Researcher: How does a small binder hold a surface that mixes tyrosine rings with acidic and basic side chains? The target is a putative HTH-type transcriptional regulator, possibly one domain of it.

Target sequence: MTYSISEVAKELNLTVYTLRYYDKEGLMPFVERTPSGVRKFKESDIDFLKIIQCLKLTGMPIKDIKDFIEWCSEGDSTLQERYDMFIERKASVEAQMEELRKTMEVIEHKCDYYKTAIAAGTEDIHKKNKMGQSVTN

Starting binder, 82 residues: NLRRIRRYLRREYRRFQRLYRRYKRNYNRLVAEAEDDDDDDDDGGDEEVDNEIFAAIYLVDTAQEALGILADMLVAIERLLQ

Co-folded model of the target and the binder:
Amino acid sequence: MTYSISEVAKELNLTVYTLRYYDKEGLMPFVERTPSGVRKFKESDIDFLKIIQCLKLTGMPIKDIKDFIEWCSEGDSTLQERYDMFIERKASVEAQMEELRKTMEVIEHKCDYYKTAIAAGTEDIHKKNKMGQSVTN
Amino acid sequence: NLRRIRRYLRREYRRFQRLYRRYKRNYNRLVAEAEDDDDDDDDGGDEEVDNEIFAAIYLVDTAQEALGILADMLVAIERLLQ
């Protein structure tokens, strides 16, 4: 069973423009074409593109993703390189999550701040520093 | 010192997040303004596509890569600070 580029774009929530760009950049060397040049995607290609998309979302450079694709084509001899890469990707994602967690703390504080101000009808309710000392400004 | 570098890297990370969002909005606008081509066909060879859309994708990807590099630097700095 094969899929068109439009069907793959829909499945991945991407545009056909993005998939054509990926192909131009060498991120889809495994996708076969018909004799007339039309791309035909297998189910396994879609699964692999989901992994590639995940790596891009972590901010992995295209050059490094191409290395991963090549390692996959080389078989079991590259298992260690692929594992080490995902370990480093995990650490990168954990750092990105920590930055978001810090942002969430600020947002939660502001949610409480404005909830209190709305109930009082004014932000001036917060001038009193009701609980615990916090450096403001 | 390493704590000052960490603070700088976090500031740059947030700056590139804003840049990424701006480039993403521009990409989304350009795709929305492009009329639907009902044609699913590849061009069959050399693809002449809207260079403006490809440039927008390049900028989004470049900003995303910068965020990844900055995150990797933060991992390295945190290990050095332990």

Modeller: Two binder helices and their acidic connecting loop face that surface. Every structure and binding effect here is computed, not measured. Each trial mutates the template, meaning the best binder so far, and only improvements are carried forward.

Researcher: Is Lys24Gln, in the binder's first helix, harmful or helpful?

Modeller: Neither, by prediction. Lysine has no lasting contact with the target here, and glutamine finds none.

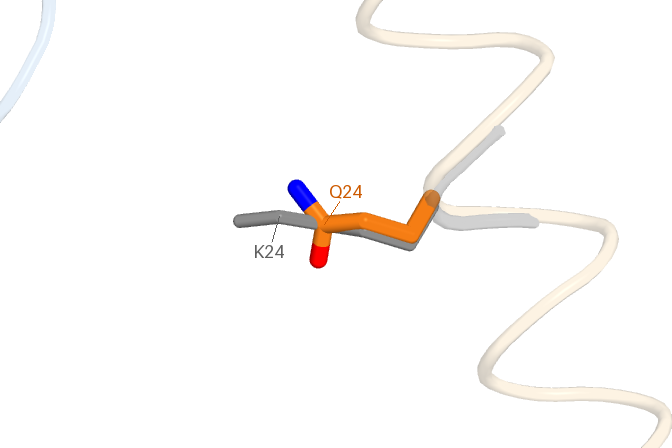
Lys24Gln, with the old side chain gray and the new orange; target residues, blue elsewhere, are too distant to appear. The close-ups each come from a single predicted structure, whose polar contacts are dashed; the text goes by what most predictions agree on, which may be fewer bonds.

Researcher: Is Val75Leu, in the second helix, likely to hurt the interaction?

Modeller: No, it is expected to stay about the same. Both nonpolar side chains rest against the target's Ala95, and the longer one gains no new partner.

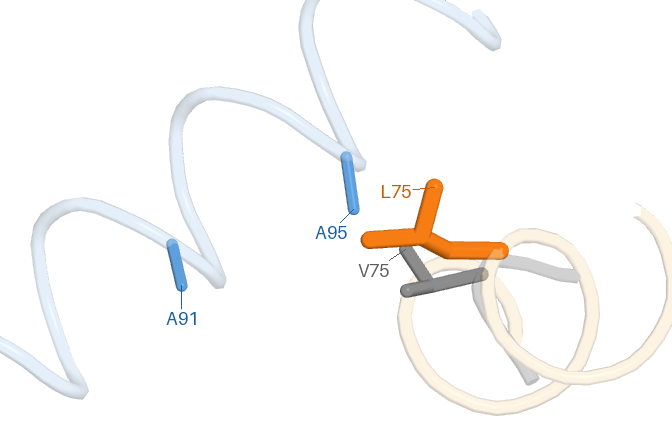
Val75Leu with target Ala91 and Ala95, the old binder overlaid on the new pose.

Researcher: Does Tyr27Met bind more tightly than the template?

Modeller: No, predicted binding is essentially unchanged. This first-helix position loses its hydrogen bonds to target Thr15 and Thr18, and binder Asp41 loses a backbone hydrogen bond to target Arg20. Those bonds seem dispensable.

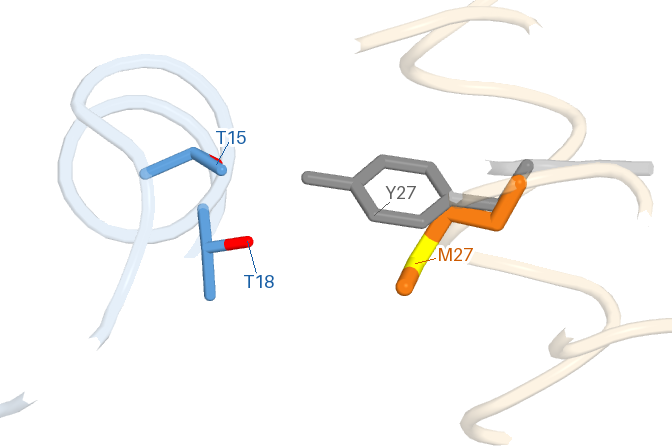
Tyr27Met with target Thr15 and Thr18.

Researcher: Would Glu65Leu/Asp72Thr be preferred over the template?

Modeller: No, the template is predicted to bind far better. In its second helix, Glu65 lies against target Pro61 and hydrogen-bonds to the Ile62 backbone, while Asp72 engages target Arg89 and Ser92. The variant cannot be placed reliably. Losing these carboxylates may be why, but the mutations cannot be judged separately.

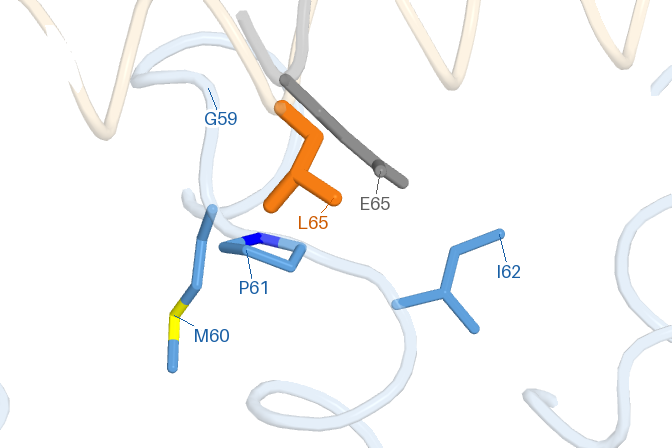
Glu65Leu overlaid on the earlier pose, with target Pro61 and Ile62.

Researcher: Is Ala34Glu an improvement or a regression?

Modeller: A large predicted regression. This first-helix alanine just grazes target Tyr17, and with glutamate no dependable binding arrangement emerges. A larger, charged group probably fits poorly beside that ring.

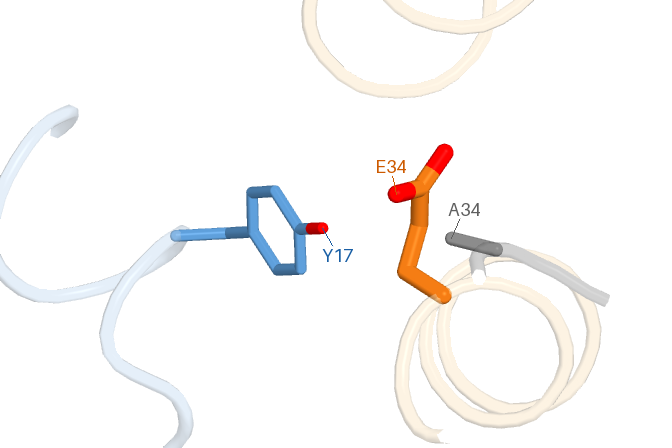
Ala34Glu overlaid on the earlier pose, with target Tyr17.

Researcher: Does Asp42Thr/Ile57Thr harm or help?

Modeller: It is predicted to do great harm. Loop residue Asp42 forms salt bridges with target Arg33 and Arg39, and second-helix Ile57 nestles against target Tyr17 and Tyr21. The variant's position is uncertain. Lost charge, lost nonpolar surface or both could be responsible.

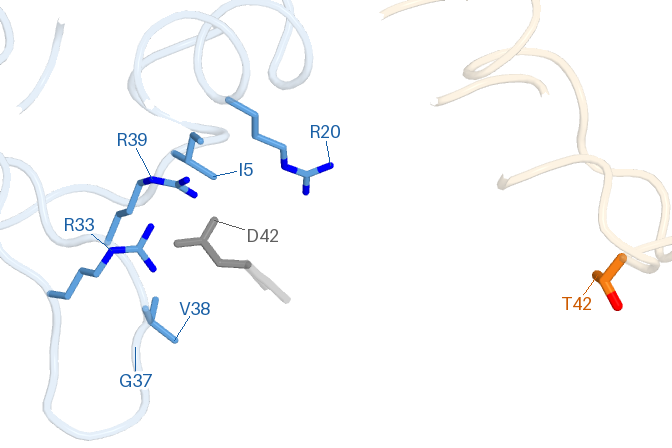
Asp42Thr overlaid on the earlier pose, with target Arg20, Arg33 and Arg39.

Researcher: Is Arg14Glu/Phe54Trp likely to hurt?

Modeller: Yes, severely, in the prediction. First-helix Arg14 has no persistent target partner, whereas second-helix Phe54 sits against target Arg20, Tyr21 and Lys24. No trustworthy complex emerges. Tryptophan may be too bulky there, although the charge reversal could also contribute.

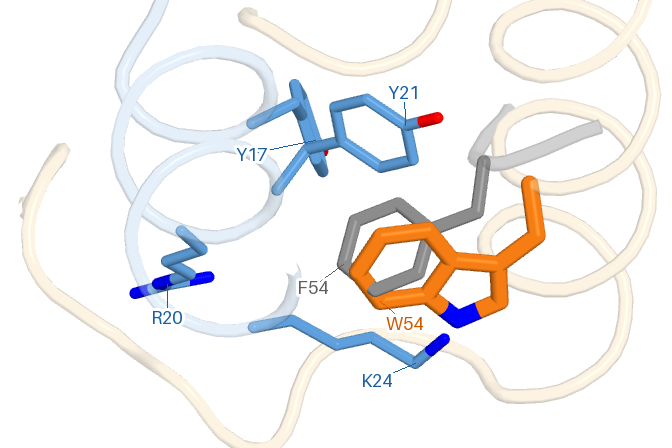
Phe54Trp overlaid on the earlier pose, with target Arg20, Tyr21 and Lys24.

Researcher: Does Asn51Glu/Tyr58Arg bind more tightly than the template?

Modeller: Yes, modelled binding is tighter, so both second-helix mutations are kept. Position 51, previously unengaged, gains a salt bridge to target Lys24. Arg58 brushes target Tyr21, as tyrosine does, and also Glu25. Complementary charges plausibly help, but other contacts shift too: binder Asp61 gains a hydrogen bond to target Tyr21, while binder Asp42 loses its salt bridge to target Arg39.

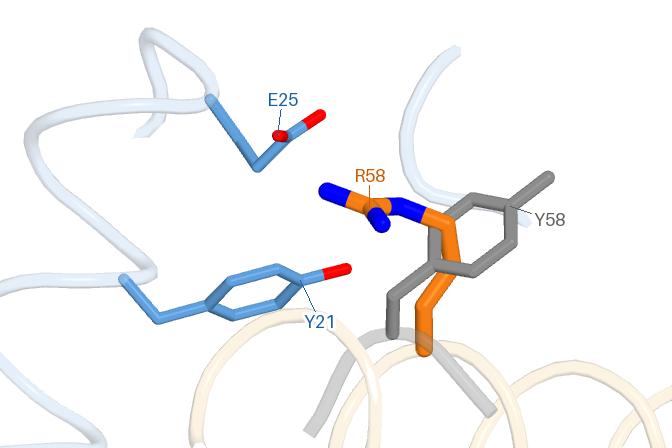
Tyr58Arg with target Tyr21 and Glu25.

Researcher: Would Gln64Glu be preferred over this new template?

Modeller: No, its computed binding is far weaker. Second-helix Gln64 leans on target Leu57 and hydrogen-bonds to its backbone. Glutamate instead pairs with target Lys56, and binder Ala71 loses contact with target Ala95 and Gln96. The site may need the amide's hydrogen-bond donor, which a carboxylate lacks.

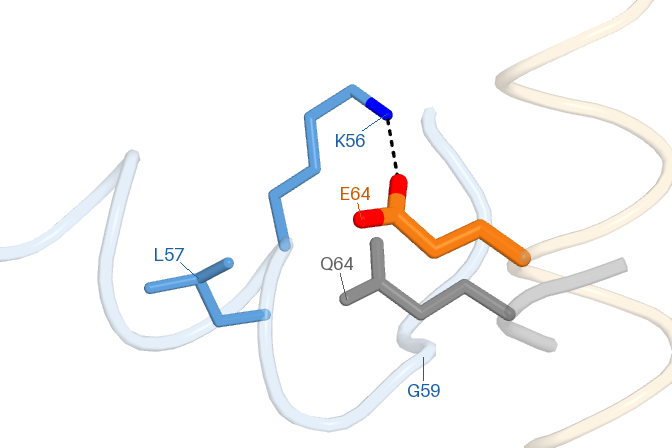
Gln64Glu with target Lys56, Leu57 and Gly59.

Researcher: Is Gly68Ala a step forward or back?

Modeller: Forward, by prediction, and it joins the template. Glycine only skims target Gln96; alanine also lightly meets target Thr58, Gly59 and Ser92. Its methyl may fill a small gap and steady the second helix.

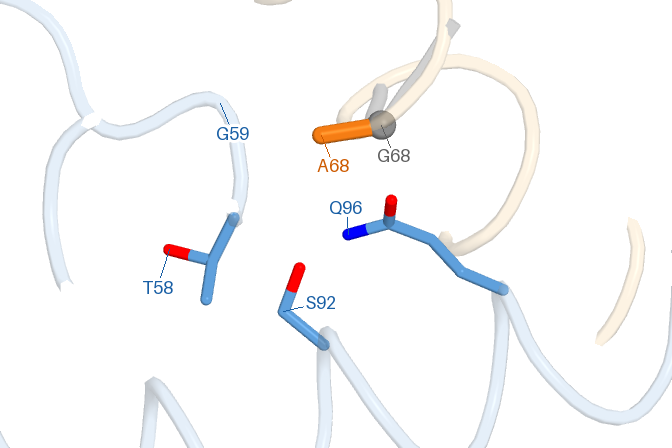
Gly68Ala with target Thr58, Gly59, Ser92 and Gln96.

Researcher: Is Gly44Glu/Glu78Asp harmful or helpful?

Modeller: Helpful, the prediction suggests, and both are retained. Loop position 44 goes from no regular contact to salt bridges with target Arg33 and Arg39. Second-helix position 78 keeps its bridge to target Lys102 but now sits near the like-charged target Glu99. The new loop bridges are a plausible explanation, though neither mutation is tested alone.

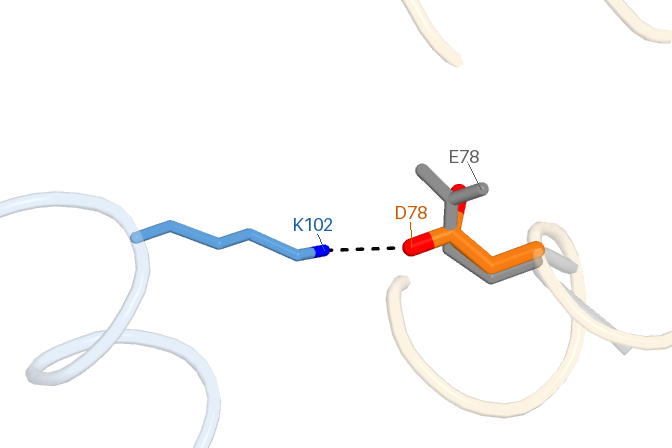
Glu78Asp with target Lys102.

Researcher: Is Ile53Thr likely to weaken the interaction?

Modeller: Yes, the expected loss is large. This second-helix isoleucine presses against target Tyr17, and the variant has no reliable placement. Smaller, polar threonine probably covers the ring poorly.

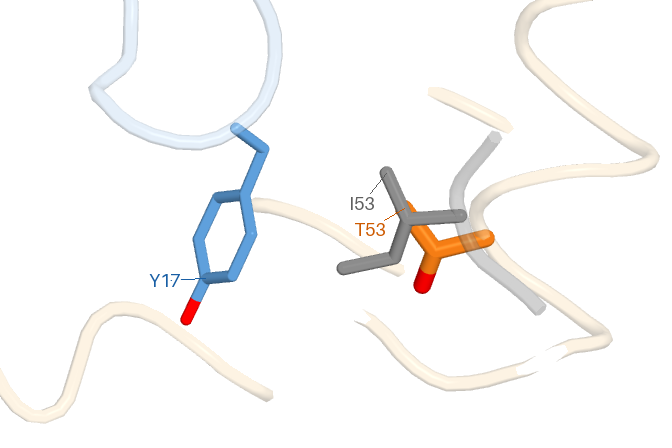
Ile53Thr overlaid on the earlier pose, with target Tyr17.

Researcher: Does Asp50Asn bind more tightly?

Modeller: Yes, it is predicted to, and it enters the template. A salt bridge from the second helix to target Arg20 becomes a hydrogen bond. That alone does not explain the gain; perhaps a neutral amide eases repulsion from the binder's acidic loop.

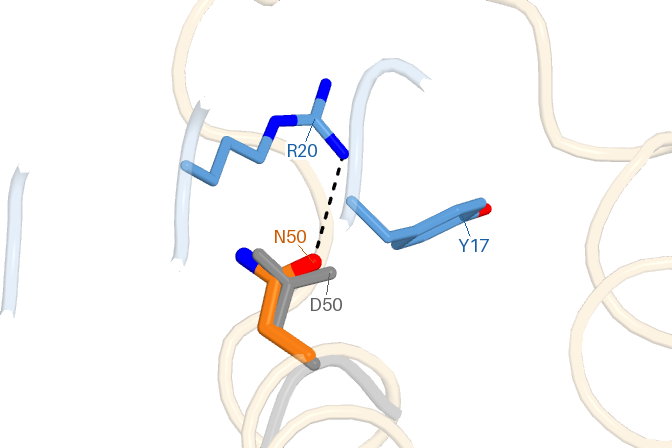
Asp50Asn with target Tyr17 and Arg20.

Researcher: Would Arg22Glu/Asp42Ser be preferred over the template?

Modeller: No, neither design is predicted to bind better. First-helix position 22 stays unengaged. Position 42 now hydrogen-bonds to target Arg20 through its own backbone, which serine also does.

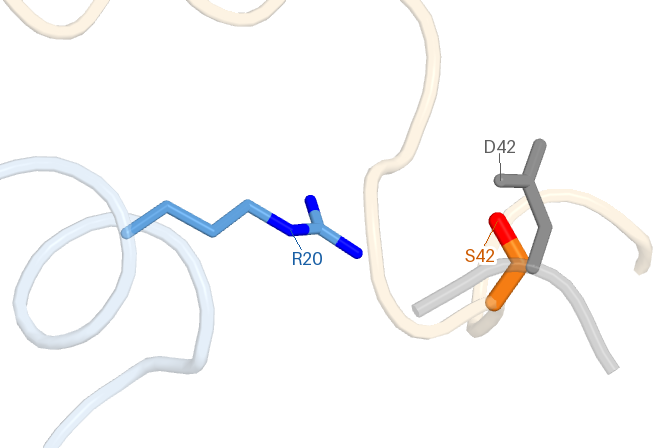
Asp42Ser, from the double mutation, with target Arg20.

Researcher: Is Asp42Ser alone an improvement or a regression?

Modeller: Neither; modelled binding is on par. The backbone bond to target Arg20 persists. The charge seems unnecessary in this template, perhaps because binder Asp43 and Glu44 now pair with target Arg33 and Arg39.

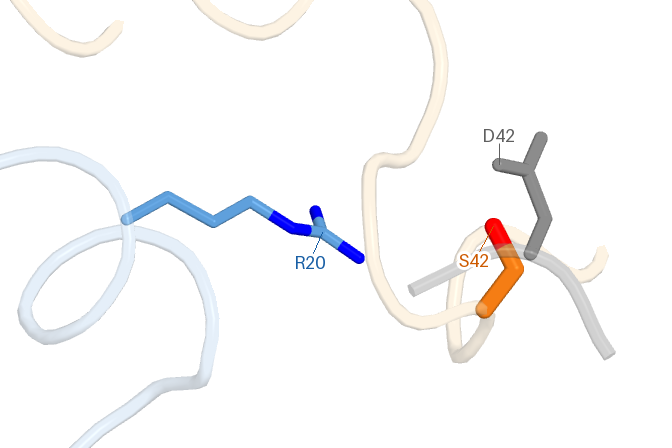
Asp42Ser with target Arg20.

Researcher: Does Thr62Gly/Asp72Glu harm or help?

Modeller: Neither, according to the prediction. In the second helix, position 62 has no stable target contact either way. Glu72 reaches target Ser92 and hydrogen-bonds to it, but remains near the negative target Glu88. Binder Asp61 also loses its bond to target Tyr21.

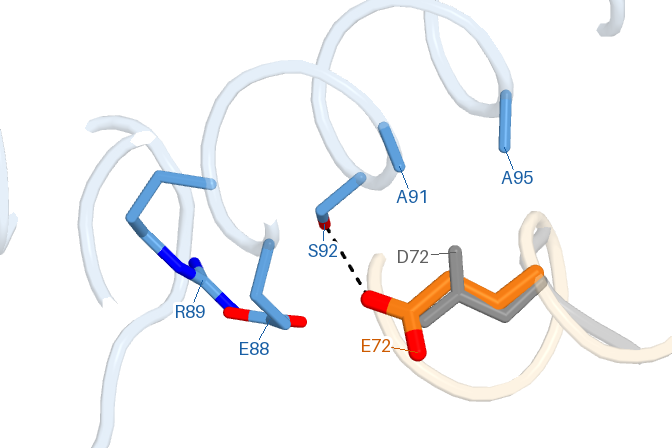
Asp72Glu with target Glu88, Arg89 and Ser92.

Researcher: Is Leu59Lys/Asp72Glu likely to hurt?

Modeller: No, the computed interaction stays about level. Neither side chain at second-helix position 59 engages the target. Glu72 again bonds to target Ser92 near Glu88, so that extra bond brings no evident benefit in either combination.

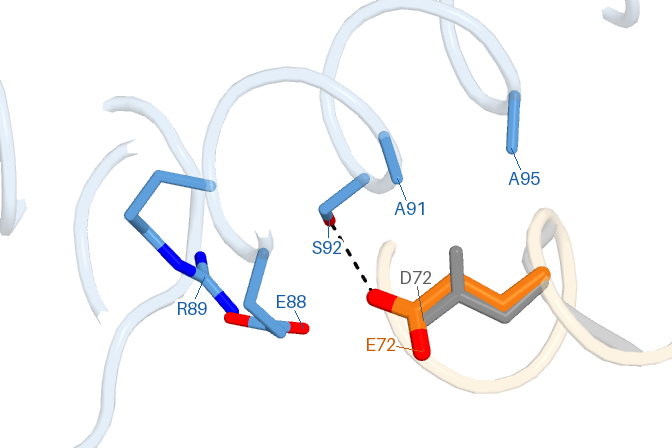
Asp72Glu with target Glu88, Ser92 and Ala95.

Researcher: Does Asp43Ile bind more tightly than the template?

Modeller: No, predicted binding is weaker. This loop aspartate forms salt bridges with target Arg33 and Arg39, plus backbone hydrogen bonds to target Arg20 and Arg39. Isoleucine merely grazes Arg20, and binder Asp42 loses its backbone bond too. The carboxylate probably helps hold the loop in place.

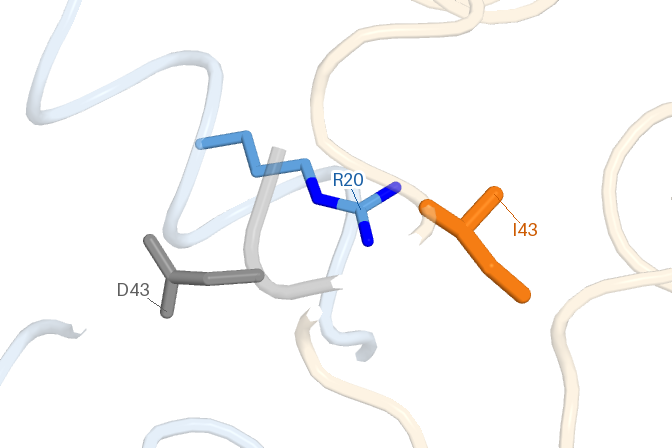
Asp43Ile with target Arg20, the old binder overlaid on the new pose.

Researcher: Would Leu74Ala be preferred for engaging the target?

Modeller: No, the template is expected to bind far better. Second-helix Leu74 lies against target Glu99, which alanine scarcely reaches. Far away, binder Asp43 loses its backbone bonds to target Arg20 and Arg39, and binder Glu44 its bridge to target Arg33. Leucine's bulk may help seat the whole binder.

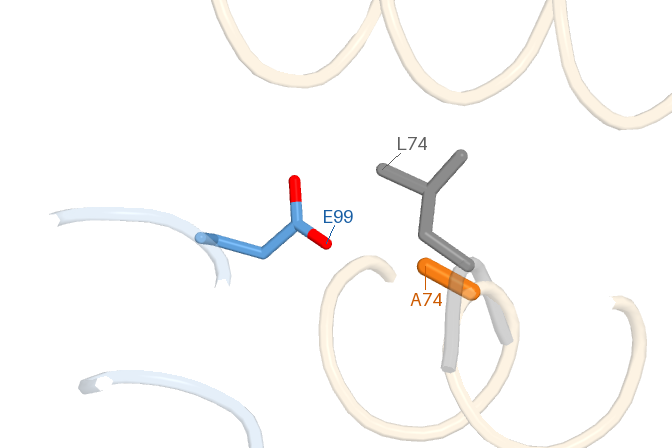
Leu74Ala with target Glu99.

Researcher: Which design is best overall?

Modeller: The one carrying Gly44Glu/Asp50Asn/Asn51Glu/Tyr58Arg/Gly68Ala/Glu78Asp. It is predicted to bind far better than the start, with a confidently modelled interface.

Final sequence: NLRRIRRYLRREYRRFQRLYRRYKRNYNRLVAEAEDDDDDDDDEGDEEVNEEIFAAIRLVDTAQEALAILADMLVAIDRLLQ

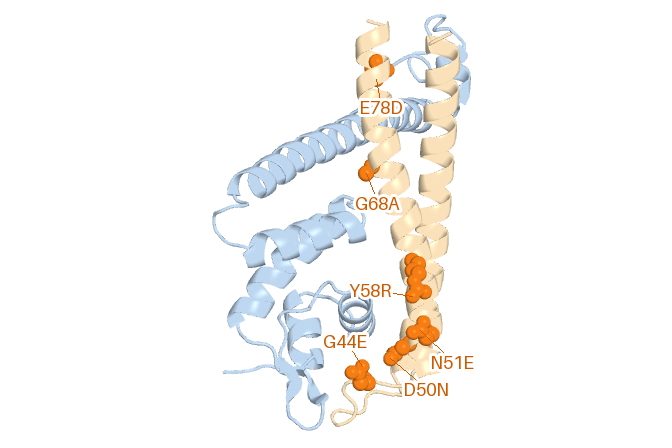
The final complex, with the target pale blue, the binder pale orange and side chains that differ from the start as orange spheres.

Researcher: What does this target want from a binder?

Modeller: The predictions favor nonpolar cover for target Tyr17 and Tyr21: a small binder Ala34, a branched Ile53 and probably Phe54 and Ile57, though those two are changed only in double mutations. Farther along the binder, they favor an amide at 64, alanine over glycine at 68 and leucine's bulk at 74.

Facing the target's arginines, they favor an acidic binder residue at 43 but a neutral amide at 50. Binder Glu44, Glu51, Arg58 and Asp78 each meet an opposite charge on the target, at least when introduced, although their support comes only from paired mutations.

They argue against charge at 34 or 64, threonine at 53, trimming Leu74, a nonpolar replacement for Asp43, and removing the acids at 65 and 72 together. A salt bridge is not automatically a gain: at both 50 and 64, the predictions prefer a hydrogen-bonding amide.